Designing a minibinder against an SRPBCC family protein

The site on this SRPBCC family protein posed a mixed chemical problem. Prolines, leucines and other nonpolar residues lay beside a helix rich in arginines, so a binder of 63 residues had to accommodate both oily surface and positive charge. Nothing was measured at the bench: every structure and every effect on binding came from a model.

The target sequence: MHRGPEATSFRAPKRCGGDERVGRDRNHYRFRTAWEIQAPPGHVYAVLERAERYPEWWPQVRRLSRTGEDSATLRIRSALPYELSVTLRPVRRDPAAGILQIRMSGDMDGWARWAIGPGSAAGTSVVFEQEVEVNKRLLRVCAVPGRPLFIANHRLMMRSGLRGLRALLERGLDEE

The starting binder: MLDPLIMTKEQLRAFADYLDFSPESREKFERFIERLSEKYGDNFPFDDDDMEEFLDLLAEALQ

Each round made one replacement in the best binder so far, which we will call the reference.

Round 1. With L to R at position 5, the binder was predicted to associate less readily than the reference. Its loop residue L5 had rested against target P148 and I151, and with arginine the model could not place the binder reliably. A charged side chain probably suited that nonpolar patch poorly, and leucine stayed.

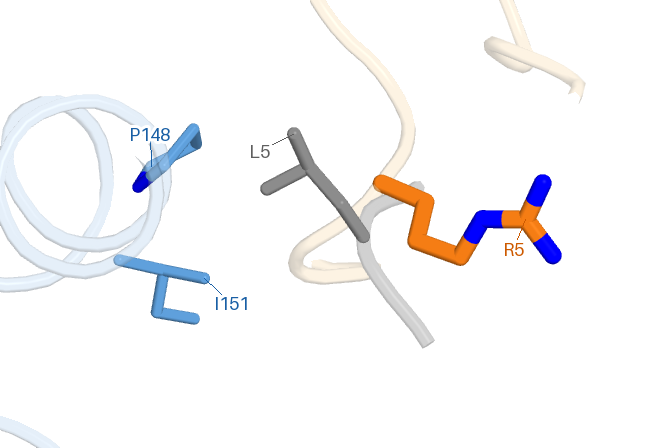
L to R at position 5 near target P148 and I151, with the old side chain gray, the new one orange and target residues blue. Each close-up shows one of several predicted models, with close polar atoms joined by dashes; the text counts only contacts that most of the models share.

Round 2. After L to V at position 5, the binder was expected to bind more loosely. Again no dependable binding arrangement emerged. Valine preserved the nonpolar character but was shorter, and may have failed to reach target P148 and I151. We kept leucine.

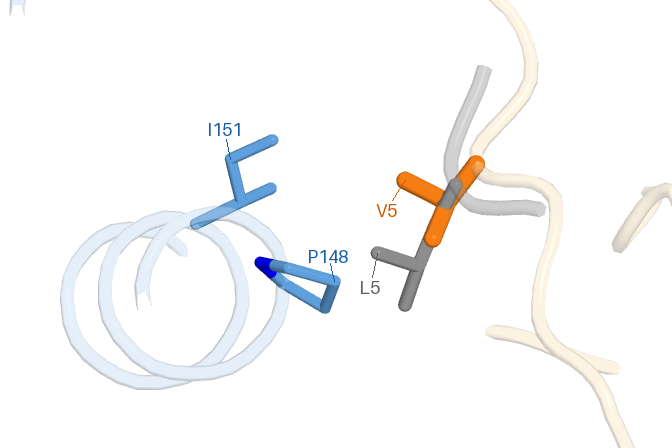
L to V at position 5, laid onto the earlier pose, with target P148 and I151.

Round 3. E to K at position 52 left the reference the better predicted binder. In the binder's third helix, E52 had formed salt bridges with target R159 and R163, plus a backbone hydrogen bond to R159. The variant had no trustworthy pose, plausibly because attraction to the arginines had become repulsion. Glutamate stayed.

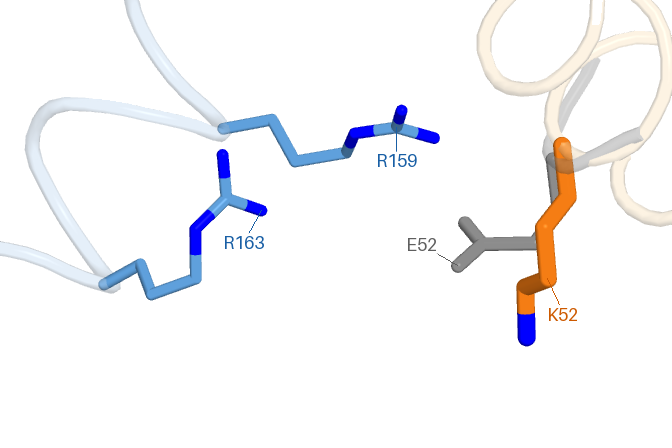
E to K at position 52, with target R159 and R163.

Round 4. A to K at position 14 appeared inconsequential for predicted binding. In the binder's first helix, A14 had only grazed target V144, and lysine only grazed target A143. Neither side chain seemed to contribute much, and the reference kept alanine.

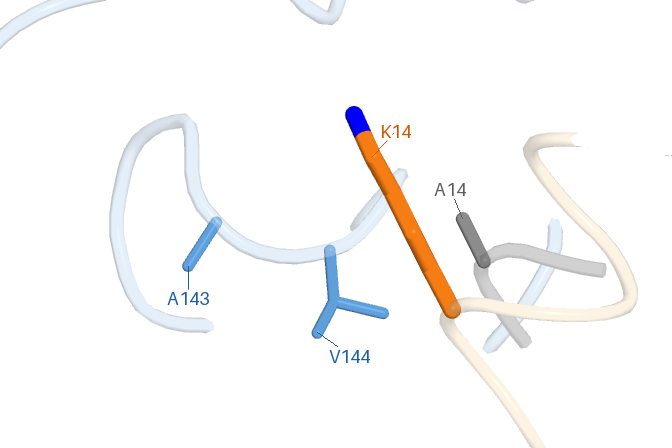
A to K at position 14, with target A143 and V144.

Round 5. A to E at position 59 strengthened modelled binding. The alanine, in the third helix, had scarcely reached target L156 and R159, whereas glutamate formed salt bridges with target R159 and R163. Its extra length and negative charge apparently put those arginines to better use. This variant became the reference.

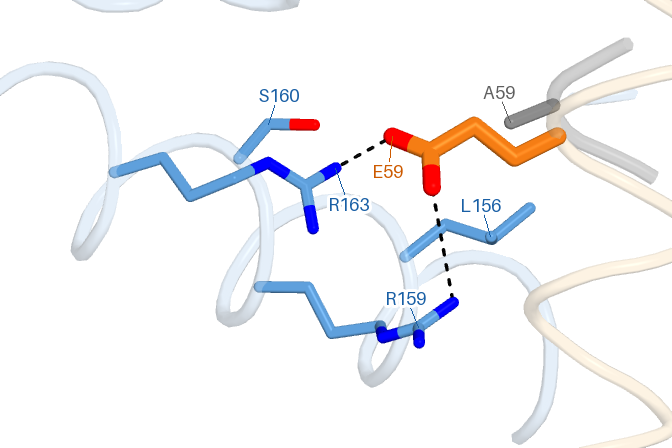
A to E at position 59, with target L156, R159, S160 and R163.

Round 6. Computed affinity following E to G at position 59 turned out far lower. Glycine removed the side chain that had paired with target R159 and R163, and the binder's placement became uncertain. Its flexibility may also have loosened the helix. E59 was retained.

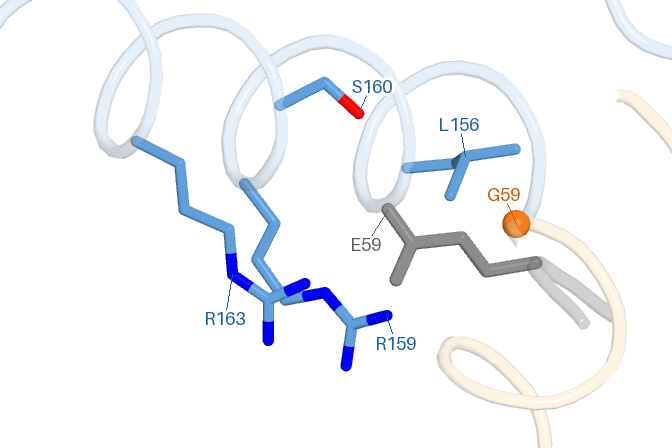
E to G at position 59, with target L156, R159, S160 and R163.

Round 7. The variant with A to E at position 14 was predicted to associate less readily than the reference. Alanine had brushed target A143 and V144; with glutamate, the binder shifted and the new side chain brushed target C16. The shift may have been costly, but such faint contacts did not explain the result. Alanine remained.

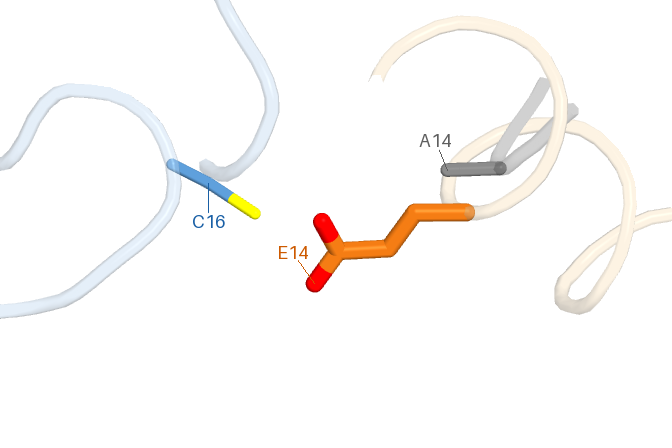
A to E at position 14, with the old binder laid onto the new pose and target C16 drawn.

Round 8. After Q to K at position 11, the binder was expected to bind much more loosely. Q11, in the first helix, had lain against target P145, which lysine hardly touched. Poorer packing may have combined with the cost of bringing positive charge toward an arginine-rich target. The replacement was dropped.

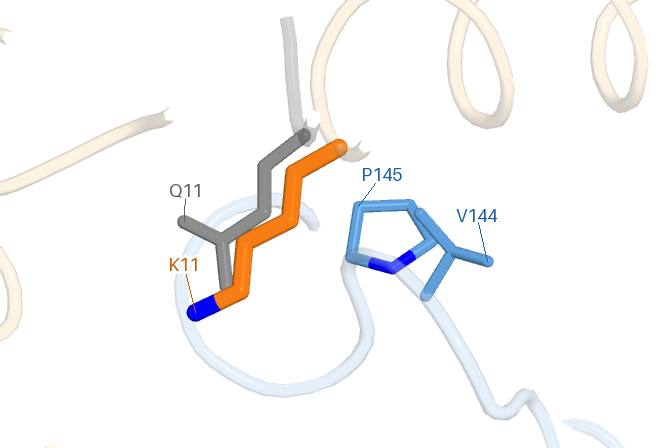
Q to K at position 11, with target V144 and P145.

Round 9. With L to W at position 5, the reference remained the better binder in the model. Leucine had contacted target P148 in the reference, while tryptophan leaned on target I151 and the pose moved. The large ring was probably an awkward fit. Leucine stayed, having outperformed a charged, a smaller and a bulkier alternative.

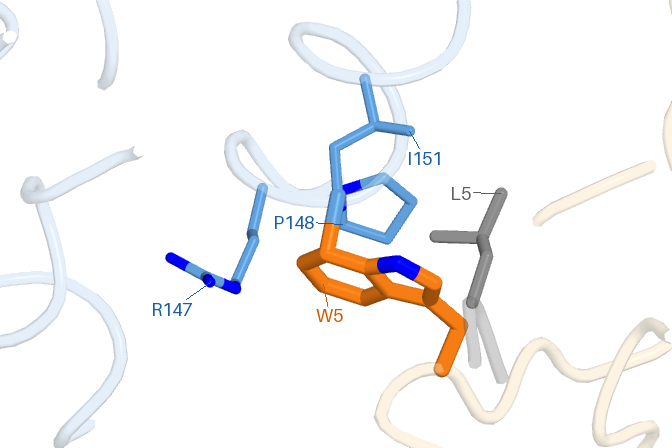
L to W at position 5, with target R147, P148 and I151.

Round 10. Q to E at position 11 appeared beneficial to predicted binding. Glutamate sat against target P145 just as glutamine had, so the contacts alone offered no explanation. Since the two are similar in shape, and lysine had fared badly here, longer-range attraction to the target's positive charges was a reasonable inference. E11 joined E59 in the reference.

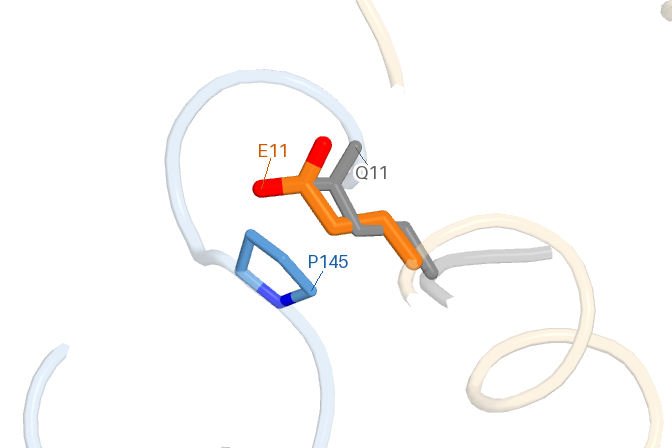
Q to E at position 11, with target P145.

Round 11. D to R at position 56 greatly weakened modelled binding. D56, in the third helix, had made a salt bridge with target R159, but arginine found no lasting partner. Binder E52 also lost its salt bridge with target R155 and its backbone hydrogen bond to R159, while binder L62 left target L80. The charge reversal seemed to disturb the interface well beyond its own position, and aspartate stayed.

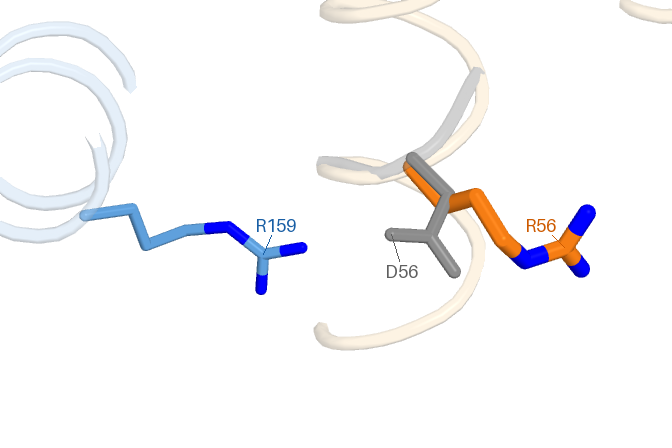
D to R at position 56, with target R159.

Round 12. Predicted affinity following M to I at position 7 came out far lower. Both side chains touched target P148 from the binder's loop, and the differences lay elsewhere. Binder F54 gained contact with target A152, but binder F15 lost target V144, and binder E52 lost its salt bridge with target R155. Isoleucine, branched close to the backbone, may have altered how the binder sat. Methionine was kept.

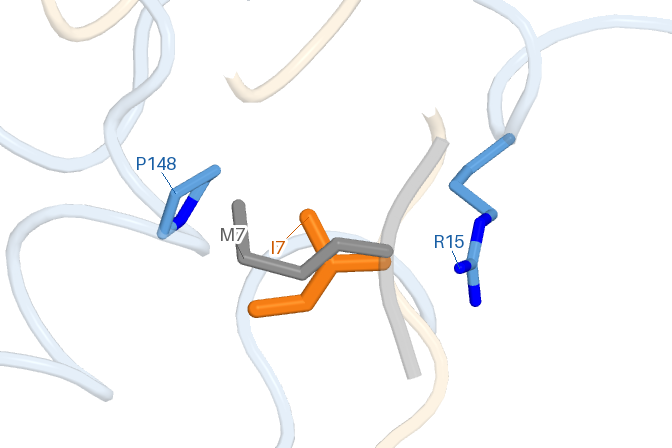
M to I at position 7, with the old binder laid onto the new pose and target R15 and P148 drawn.

Round 13. With E to A at position 59, the binder was predicted to associate far less readily. Glutamate had been lying against target L156 and R159 as well as pairing with the charges of R159 and R163. Restoring the original alanine left no reliable pose, presumably because both reach and charge were gone. The reference was unchanged.

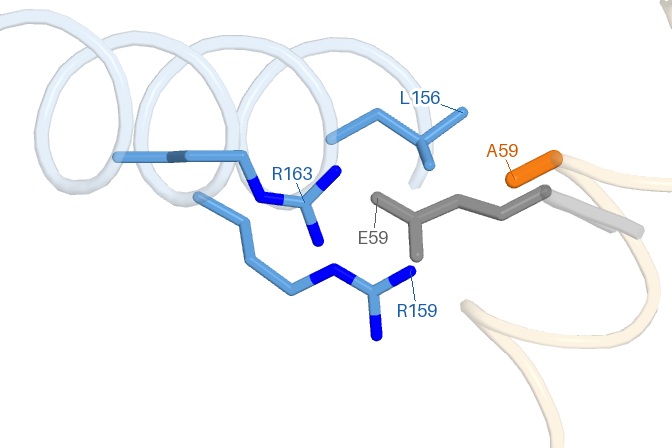
E to A at position 59, with target L156, R159 and R163.

Round 14. After L to K at position 55, the binder was expected to hold much more loosely. L55, in the third helix, had nestled against target R155, L156 and R159, and the lysine variant could not be placed with confidence. Arginines have hydrocarbon stems that a leucine can cover, whereas lysine probably brought like charges too close together. Leucine stayed.

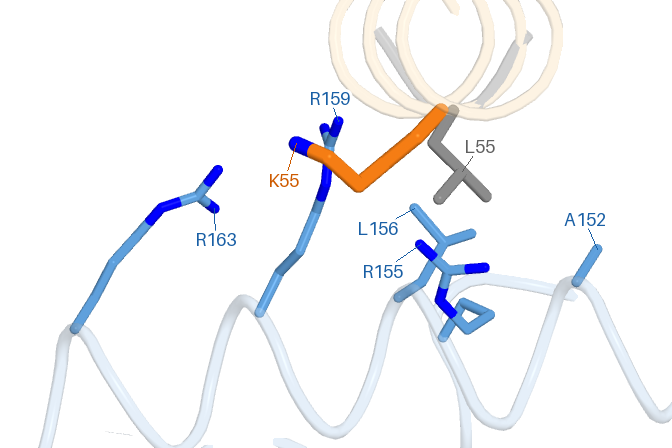
L to K at position 55, laid onto the earlier pose, with target A152, R155, L156, R159 and R163.

Round 15. A to G at position 14 produced a binder predicted to outperform the reference. Alanine had skimmed target V144, and glycine only skimmed target C142, A143 and V144. Nearby, binder E10 gained contact with target A143, and binder Y18 exchanged target V144 for V141. Binder F15 lost target P148, and binder L62 lost target L80. Removing the methyl group may have let the first helix settle better against the target loop, although the mixed changes left the cause uncertain. G14 was carried forward.

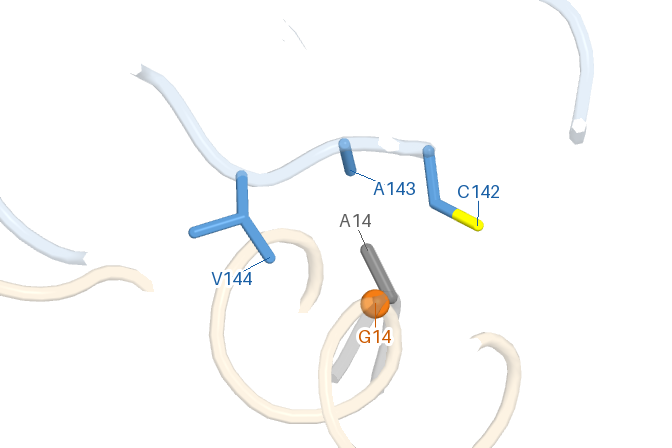
A to G at position 14, with the old binder laid onto the new pose and target C142, A143 and V144 drawn.

Round 16. E to A at position 59, now with G14 present, appeared highly detrimental to predicted binding. The replacement removed the glutamate that touched target L156 and bridged to R159 and R163, and once more no convincing pose emerged. G14 evidently could not compensate, so E59 stayed.

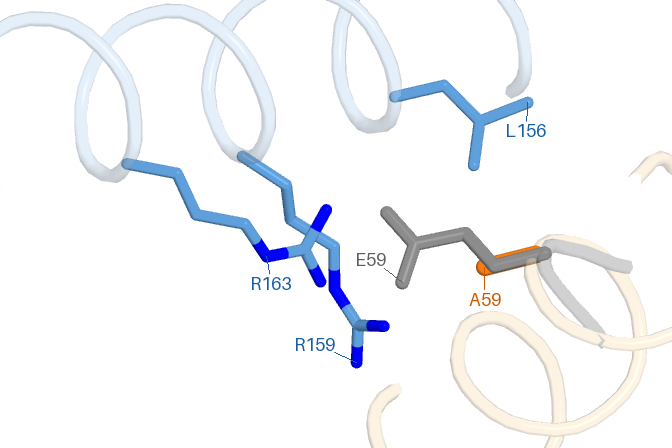
E to A at position 59, laid onto the earlier pose, with target L156, R159 and R163.

The best design overall came from round 15 and carried Q to E at position 11, A to G at position 14 and A to E at position 59. It was predicted to bind far better than the starting design, and its interface was modelled with confidence.

The final binder: MLDPLIMTKEELRGFADYLDFSPESREKFERFIERLSEKYGDNFPFDDDDMEEFLDLLEEALQ

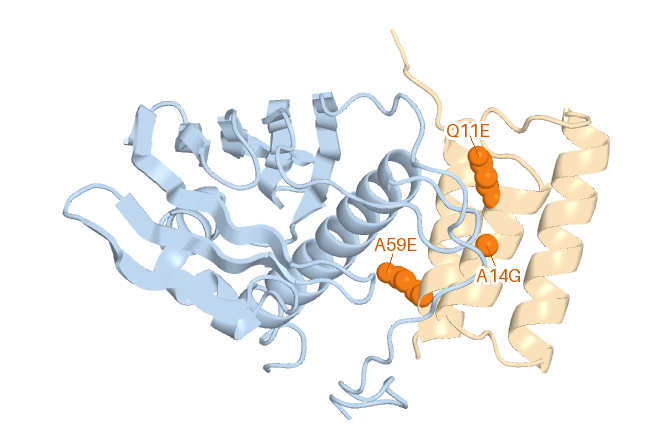
The final complex, with the target pale blue, the binder pale orange and side chains that differ from the start as orange spheres.

So what did this target want? The predictions favored acidic side chains at binder positions 52, 56 and 59, facing target R155, R159 and R163, with a nonpolar L55 among them. They also favored leucine at binder position 5 and methionine at 7 around target P148, where hydrophobicity alone was not enough and shape seemed to matter. Beside the target loop, they preferred glutamate at binder position 11 and glycine at 14. Binder E10, F15, Y18, L19, M51 and L58 completed the modelled interface, but were never varied.

The predictions argued against positive charge at binder positions 5, 11, 52, 55 and 56, and against trimming position 59 to alanine or glycine. Nor did they reward negative charge everywhere, since glutamate at 14 did worse than alanine. They favored acids placed to meet the arginines, supported by nonpolar side chains of a fitting size.